# An antibody Fv against a plant pentacotripeptide-repeat region

The surface covered by this antibody Fv consists of helices rich in glutamate, aspartate and lysine, interspersed with hydrophobic side chains, together with a connecting loop that presents glycine, isoleucine and proline. It belongs to the pentacotripeptide-repeat region of a PRORP domain-containing protein from flowering plants (Mesangiospermae). All structures and binding effects here are computed rather than measured, and they may be mistaken.

Target sequence: MIDGTIEPTIVTYTTLIDGLCSTGKHDEALVLWEEMEKKGCIPNRIAYMALISGLCKCNKADIGLDYFHEMEEKEMKPDVFQKMLAPERRNNKDV

Starting Fv: VH: EVQLVQSGGGLVQPGRSLRLSCTASGFTFSYREMSWVRQAPGKGLEWVGFIQSRVRGGTTEYAASVKGRFTISRDDSKSIAYLQMNSLKTEDTAVYYCTRIRRLTSYWGQGTLVTVSS VL: DVVMTQSPLSLPVTPGEPASISCRSSQSLLNSNGNSSLDWYLQKPGQSPQLLIYLVSFRASGVPDRFSGSGSGTDFTLKISRVEAEDVGVYYCMQHVPYSPVTFGPGTKVDIK

Predicted starting complex, target first:
Amino acid sequence: MIDGTIEPTIVTYTTLIDGLCSTGKHDEALVLWEEMEKKGCIPNRIAYMALISGLCKCNKADIGLDYFHEMEEKEMKPDVFQKMLAPERRNNKDV
Amino acid sequence: EVQLVQSGGGLVQPGRSLRLSCTASGFTFSYREMSWVRQAPGKGLEWVGFIQSRVRGGTTEYAASVKGRFTISRDDSKSIAYLQMNSLKTEDTAVYYCTRIRRLTSYWGQGTLVTVSS
Amino acid sequence: DVVMTQSPLSLPVTPGEPASISCRSSQSLLNSNGNSSLDWYLQKPGQSPQLLIYLVSFRASGVPDRFSGSGSGTDFTLKISRVEAEDVGVYYCMQHVPYSPVTFGPGTKVDIK
Repeated sequence: MIDGTIEPTIVTYTTLIDGLCSTGKHDEALVLWEEMEKKGCIPNRIAYMALISGLCKCNKADIGLDYFHEMEEKEMKPDVFQKMLAPERRNNKDV
Repeated sequence: EVQLVQSGGGLVQPGRSLRLSCTASGFTFSYREMSWVRQAPGKGLEWVGFIQSRVRGGTTEYAASVKGRFTISRDDSKSIAYLQMNSLKTEDTAVYYCTRIRRLTSYWGQGTLVTVSS
Repeated sequence: DVVMTQSPLSLPVTPGEPASISCRSSQSLLNSNGNSSLDWYLQKPGQSPQLLIYLVSFRASGVPDRFSGSGSGTDFTLKISRVEAEDVGVYYCMQHVPYSPVTFGPGTKVDIK
């Protein structure tokens, strides 16, 4: 059985972003994130959480907050989704 | 809340120059690319160009209709994008928008009218 | 540059009825991952454009589910299952194929008849 060429998936991007952040390379992680989006690979919740967590570990919580708000804007309908995120967002946004 | 607040614009004669400003707030401006889009009166949208984020080298691209005459720049310390328009022509008359075009979200300024007329 | 066309250019509608707008590109917008780099924007009277649909079929935040998009490659369709009064405005398709200039379609003006 011969393996075909595999295009980068959201899982591939998420793994690389996590690795880049773990080695302190947040700029490279953000470049890769933008490349993922330009190629039409839509970030899921796991990808956002990996980027946000990685940015916070790189002492870039302000940038992480931008992506947290972007994740929240992605979903406008479910009040369950908003409830899951509201305490973190409220602490930074509503004060 | 993301906001893009535009300034500049007005009436100018052909051959003159004008600079538009776009002040961003509510996001980390230096990590985001910025685009300019224009709309001639009664016409559709026309992409003018963009400037990449600093981490991607801050490079620019332009539509053929404005290349060589318009320059896009950014001041990341002030969170401002600029559109420098030189050698203006009457066909450059339009409302100019600065915009952050994104796959998941899109933010646009309020628009700035530039009228090029003798 | 990728040329975008739209049909019709003017679309008078009756509230409660469906509407459909076609968009075509001069070359394929298909990405290597199977998505097409085609978005839909709505410009309501007196307002800046706003994102409606991204990557052919994904609704932007806050967009009602009466809006849907379909298509692939060079042919794309925006549908409104039941037009409402707030849906009036000009609808633009936009291509953003990587490493190419962005281009918009000419727009489709949707108005209440």

Numbering is sequential along each chain and follows no antibody convention. Binder residues are marked VH or VL, and unmarked residues belong to the target. Each mutant is made from, and compared with, the baseline, meaning the best design up to that point.

1. VH V55I enlarges a CDR-H2 valine that rests against D27 and V31. Predicted stability is essentially unchanged, and the starting design remains the baseline. The isoleucine keeps both neighbors and also reaches L30, which suggests that there is room for an extra carbon but little to gain from it.

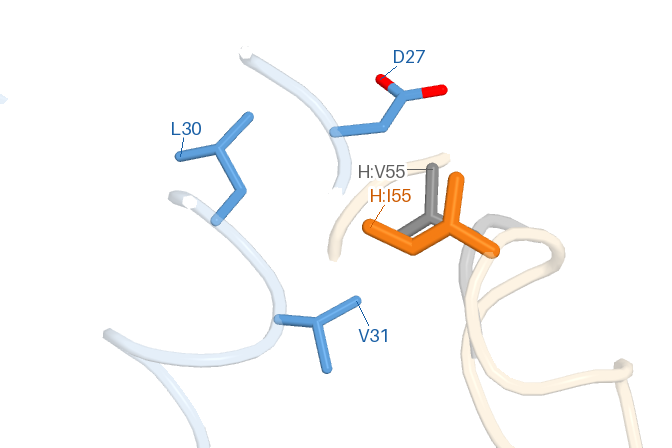
VH V55I beside D27, L30 and V31, with the old side chain gray, the new one orange and target residues blue. These views use one predicted model apiece and draw its polar contacts as dashes; the text goes by what most predictions agree on, which may be fewer bonds.

2. VH R103L replaces a CDR-H3 arginine that lies along E37 and K38 and hydrogen bonds to the E37 backbone. The edit is predicted to stabilize the complex and enters the baseline. Leucine gives up the hydrogen bond and settles against E37 and G40. Removing a positive charge from the vicinity of K38, while still covering the end of this helix, may outweigh the lost bond.

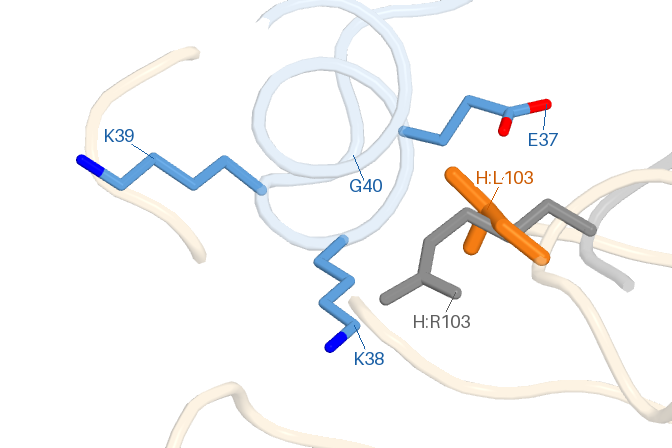
VH R103L with E37, K38, K39 and G40.

3. VL N35D turns an amide into a carboxylate in CDR-L1, where the asparagine hydrogen bonds to the backbone of G40. This is computed to be unfavorable, so asparagine stays. Aspartate only grazes G40, probably because it cannot donate a hydrogen bond to a backbone carbonyl. Elsewhere, VL S32 loses its bond to E7, and E34 exchanges a salt bridge with VH R56 for a hydrogen bond with VH S53.

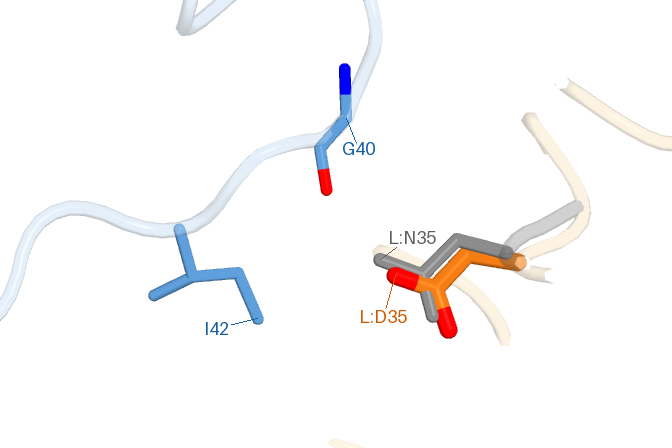
VL N35D next to G40 and I42.

4. VL S61N alters a CDR-L2 serine that touches E73 and hydrogen bonds to its backbone. The computed effect is neutral, and the baseline stands. Asparagine makes the same backbone bond, although both it and VH Y107 lack the earlier packing against E73. Either small polar side chain appears adequate here.

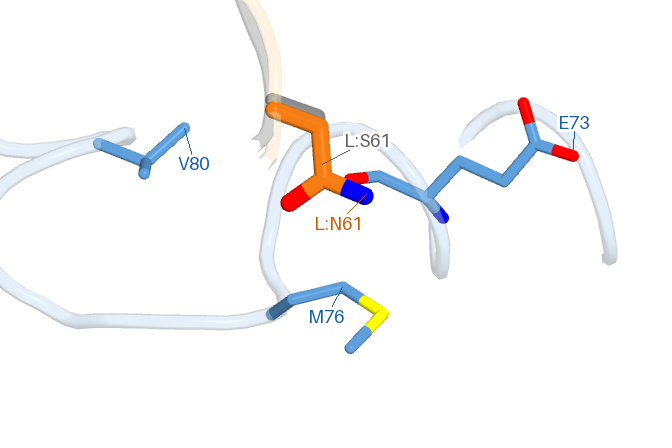
VL S61N near E73, M76 and V80, with the old binder superimposed on the new pose.

5. VH R32Y removes a CDR-H1 arginine that leans on Y67 and forms a salt bridge with E70. A large stabilization is predicted, and this mutant becomes the baseline. Tyrosine takes different partners, lying against I63 and D66 and hydrogen bonding to D66, while VH L103 gains contact with I42. The combination of a ring that covers nonpolar surface and a hydroxyl that can serve a carboxylate plausibly explains the gain. It comes despite the further loss of a salt bridge from VH R100 to E70 and a hydrogen bond from VH Y31 to D27.

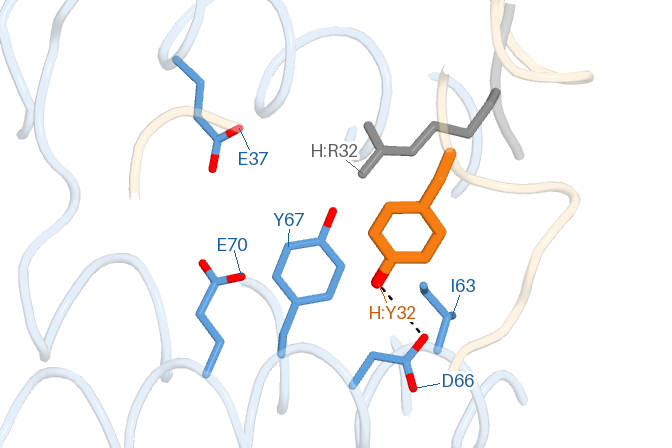
VH R32Y among E37, I63, D66, Y67 and E70.

6. VL N35W/S61D changes both the asparagine bonded to the G40 backbone and a serine that, in this baseline, only brushes E73 and F81. The pair is computed to be strongly unfavorable and is dropped. No reliable bound structure emerges, so the new contacts are unknown. Tryptophan might crowd the target loop and aspartate might repel E73, but neither edit can be singled out.

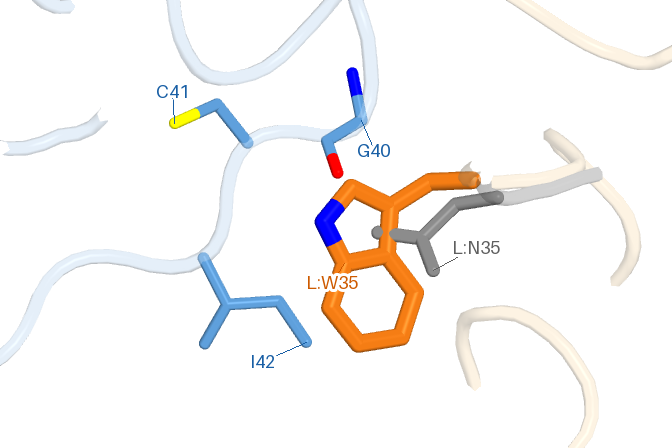
VL N35W near G40, C41 and I42, with the mutant superimposed on the earlier design's pose.

7. VH R102T/VL L55Y replaces a CDR-H3 arginine, which forms salt bridges with E37 and E70 and touches Y67, and a CDR-L2 leucine that covers G40 and I42. Together the edits are predicted to destabilize the complex greatly, and neither is kept. Threonine scarcely reaches E70. Tyrosine retains the leucine's contacts and adds a bond to the E37 backbone, but nearby VL N33 loses its bond to G40 and VL Y54 parts from I42. Lost charge pairing, disturbed loop contacts or both could be responsible.

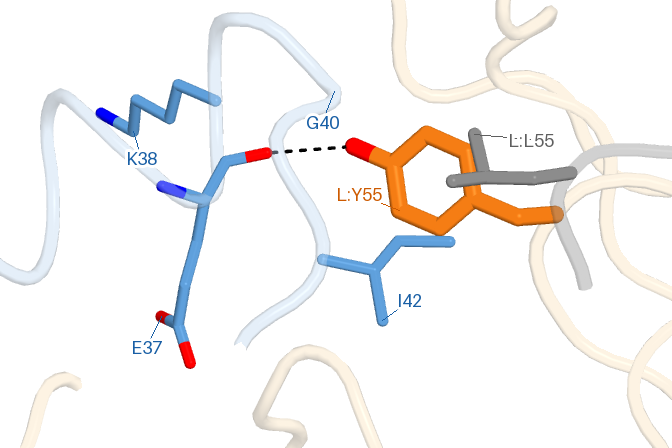
VL L55Y with E37, K38, G40 and I42.

8. VL V102Y puts a large ring in CDR-L3, in place of a valine with no persistent target contact. The edit is computed to be neither favorable nor unfavorable and is not carried forward. Tyrosine makes only glancing contact with K38, so the position seems too peripheral to contribute much.

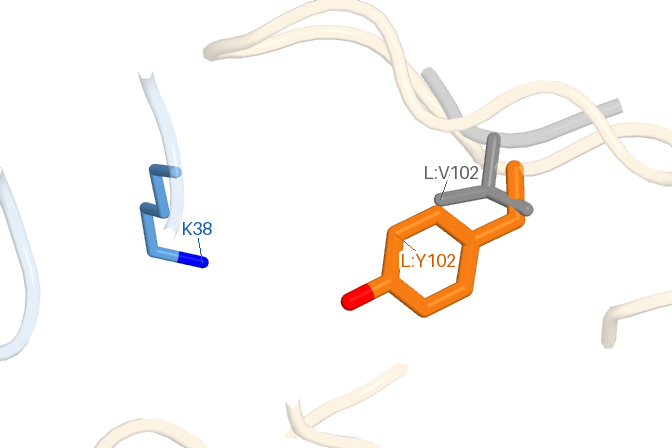
VL V102Y and the target's K38.

9. VL Y54R exchanges a framework tyrosine that sits against I42 for arginine. The predicted result is a much less stable complex, and the tyrosine is retained. Arginine finds no lasting partner on the target, VL N33 loses its bond to the G40 backbone, and VH V55 leaves V31. A flexible, charged side chain is probably a poor substitute for a ring that shields I42.

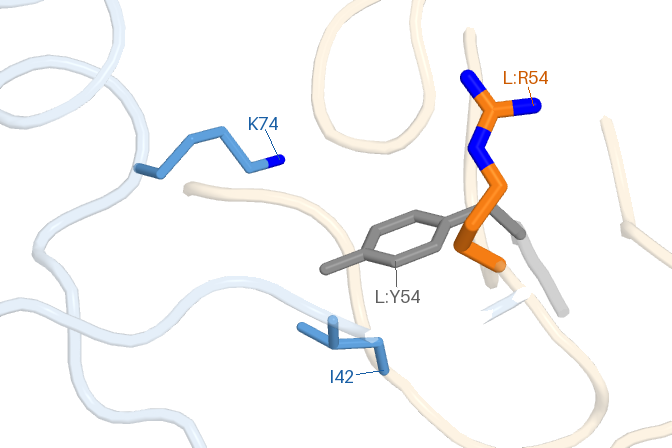
VL Y54R near I42 and K74.

10. VH R102K keeps the positive charge at the position that pairs with E37 and E70 and rests on Y67. No appreciable change in stability is predicted, leaving arginine in the baseline. Lysine preserves both salt bridges and hydrogen bonds to Y67. In this setting, either long cation appears able to satisfy the glutamates.

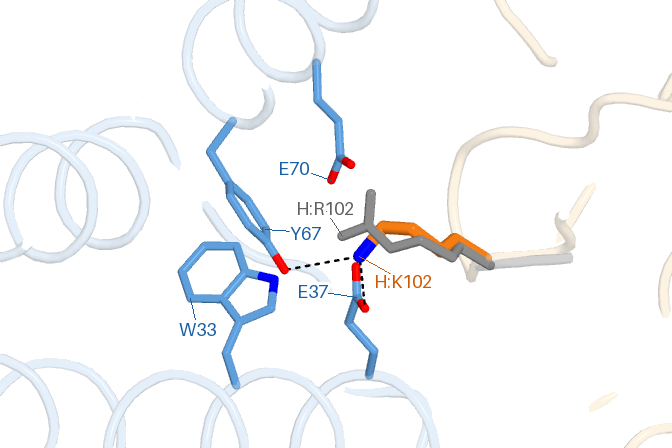
VH R102K among W33, E37, Y67 and E70.

11. VH Y32K/VL L55E puts charges in place of the tyrosine on I63 and D66 and the leucine on G40 and I42. This mutant is computed to be highly unfavorable and is set aside. The binder shifts on the target. The new lysine turns to E37, E70 and Y67, while VH R102 loses its salt bridges to those same glutamates, and VL E55 keeps contact only with I42. Competition between the cations and a charge placed against a hydrophobic side chain are both plausible costs.

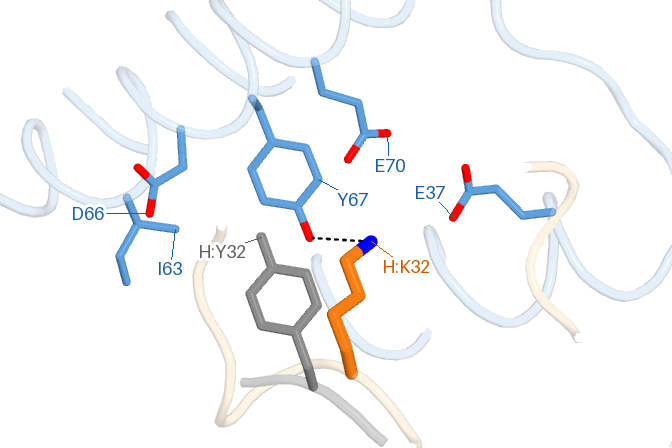
VH Y32K with E37, I63, D66, Y67 and E70.

12. VL L55F changes only the leucine over G40 and I42, keeping it nonpolar. The edit is predicted to destabilize the complex severely, so leucine remains. Phenylalanine still meets G40 but no longer I42. Hydrophobicity alone is apparently insufficient, and the site may need the branched shape of leucine, a reading consistent with the paired mutants that carry tyrosine or glutamate here.

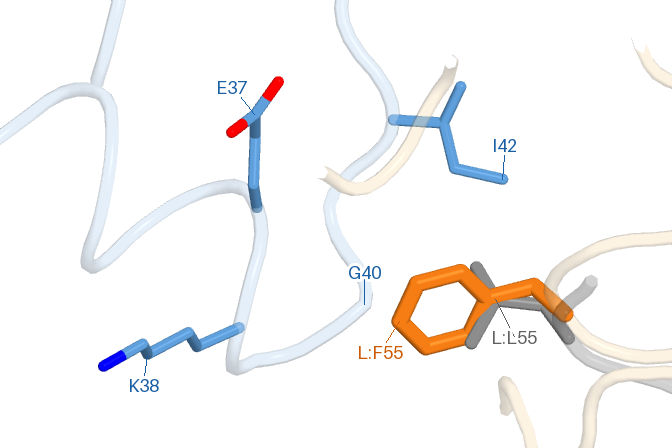
VL L55F beside E37, K38, G40 and I42.

13. VH G26Q adds a side chain to a CDR-H1 glycine at the very edge of contact with D66. Computed stability stays about level, as does the baseline sequence, which keeps glycine. Glutamine is just as marginally engaged with D66, and VH V55 slips off V31. The added amide seems to find no useful partner.

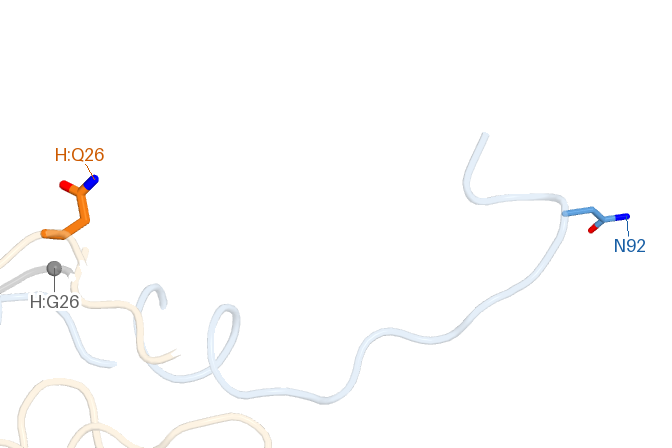
VH G26Q and the target's N92.

14. VH Y32H/L104Y replaces the tyrosine that covers I63 and bonds to D66, along with a CDR-H3 leucine lying against P43 and K74. The combination is computed to be unfavorable and is not adopted. Histidine holds no consistent contact with the target. VH Y104 leaves P43, lies against E70 and K74, and hydrogen bonds to E37, Y48 and E70. These bonds apparently fail to repay what is lost at the two positions, though the share of each edit is unknown.

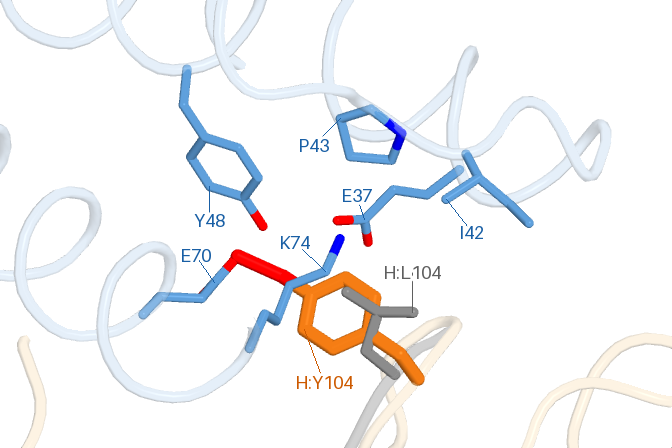
VH L104Y among E37, I42, P43, Y48, E70 and K74.

15. VH R56Y/VL F58Y substitutes tyrosine for a CDR-H2 arginine, which touches V31 and forms a salt bridge with E34, and for a CDR-L2 phenylalanine on I42. The pair is predicted to stabilize the complex, and both edits join the baseline. VH Y56 lies over V31 and E34, and VL Y58 stays on I42. The backbone of VH L103 gains a hydrogen bond to E37, while VH R102 loses its salt bridge with E70. A neutral ring may suit the surface around V31 better than arginine, but the gain cannot be assigned to either edit alone.

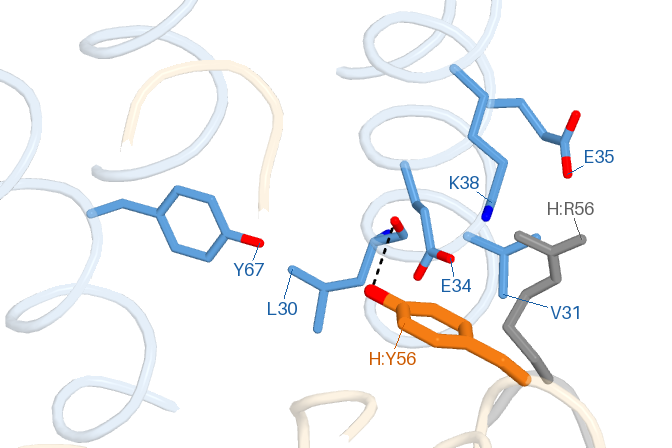
VH R56Y with L30, V31, E34, E35, K38 and Y67.

16. VH L104Y/VL S61I changes the leucine on P43 and K74 and the serine bonded to the E73 backbone. Strong destabilization is predicted, and the baseline is unaltered. Tyrosine again abandons P43, this time bonding to Y48 and E70. Isoleucine touches E73 and K77 but does not replace the serine's hydrogen bond. Also lost are the bonds from VH R102 to Y67 and from VH L103 to E37, and the contact of VL Y54 with I42. The bulkier residue in CDR-H3 may displace its neighbors, although VH L104Y is never tested alone.

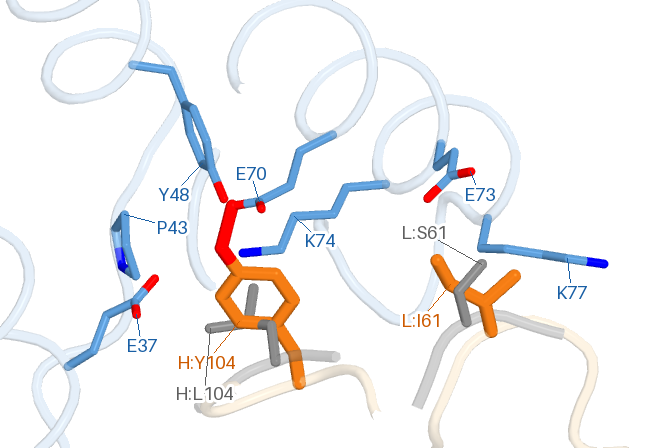
VH L104Y/VL S61I with E37, P43, Y48, E70, E73, K74 and K77.

17. VH R102K recurs in a baseline where the arginine forms a salt bridge with E37 and a hydrogen bond with Y67. Here the edit is computed to be unfavorable, and arginine is kept. Lysine reproduces both interactions and adds a salt bridge with E70, but the backbone bond from VH L103 to E37 disappears. That bond is absent from the baseline of mutant 10, which may explain why the same edit is harmless there and costly here.

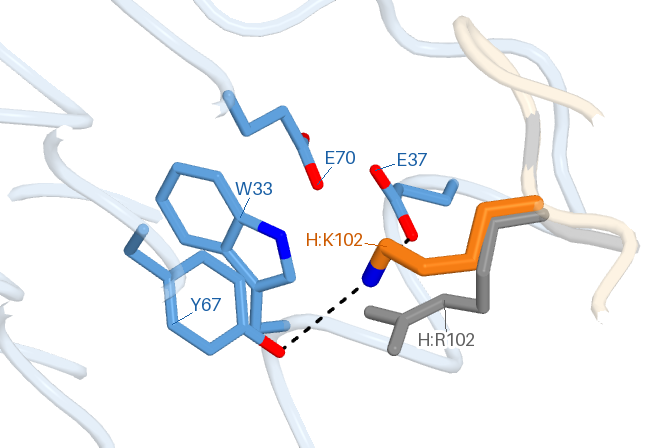
VH R102K beside W33, E37, Y67 and E70.

The best design overall is mutant 15, which carries VH R32Y/R56Y/R103L and VL F58Y. It is predicted, with a confidently modelled interface, to form a far more stable complex than the starting Fv.

Final Fv: VH: EVQLVQSGGGLVQPGRSLRLSCTASGFTFSYYEMSWVRQAPGKGLEWVGFIQSRVYGGTTEYAASVKGRFTISRDDSKSIAYLQMNSLKTEDTAVYYCTRIRLLTSYWGQGTLVTVSS VL: DVVMTQSPLSLPVTPGEPASISCRSSQSLLNSNGNSSLDWYLQKPGQSPQLLIYLVSYRASGVPDRFSGSGSGTDFTLKISRVEAEDVGVYYCMQHVPYSPVTFGPGTKVDIK

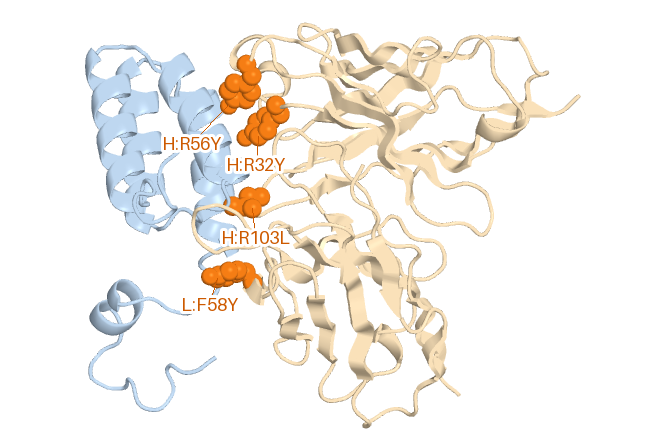
The whole final complex, with the target pale blue, the binder pale orange and side chains that differ from the start shown as orange spheres.

Despite the many acidic residues on this surface, the predictions favor uncharged, well-fitted side chains at several positions. The clearest cases are tyrosine at VH 32, against I63 and D66, and leucine at VH 103, against E37 and I42. Tyrosines at VH 56 and VL 58 are supported only as a pair. Positive charge appears to belong at VH 102, beside E37, with arginine preferred to lysine in the final setting.

The target loop containing G40 and I42 is computed to be especially selective. It favors the hydrogen bond donor of asparagine at VL 35, the ring of tyrosine at VL 54 and the branched leucine at VL 55. Aspartate, arginine and phenylalanine, respectively, are the substitutions most clearly to avoid. Paired edits suggest, less firmly, keeping leucine at VH 104 against P43 and a small, neutral polar residue at VL 61 for the E73 backbone. The larger side chains tried at VH 26, VH 55 and VL 102 bring no predicted benefit, and extra hydrogen bonds or salt bridges are not favored when they come at the expense of the fit from E37 to P43.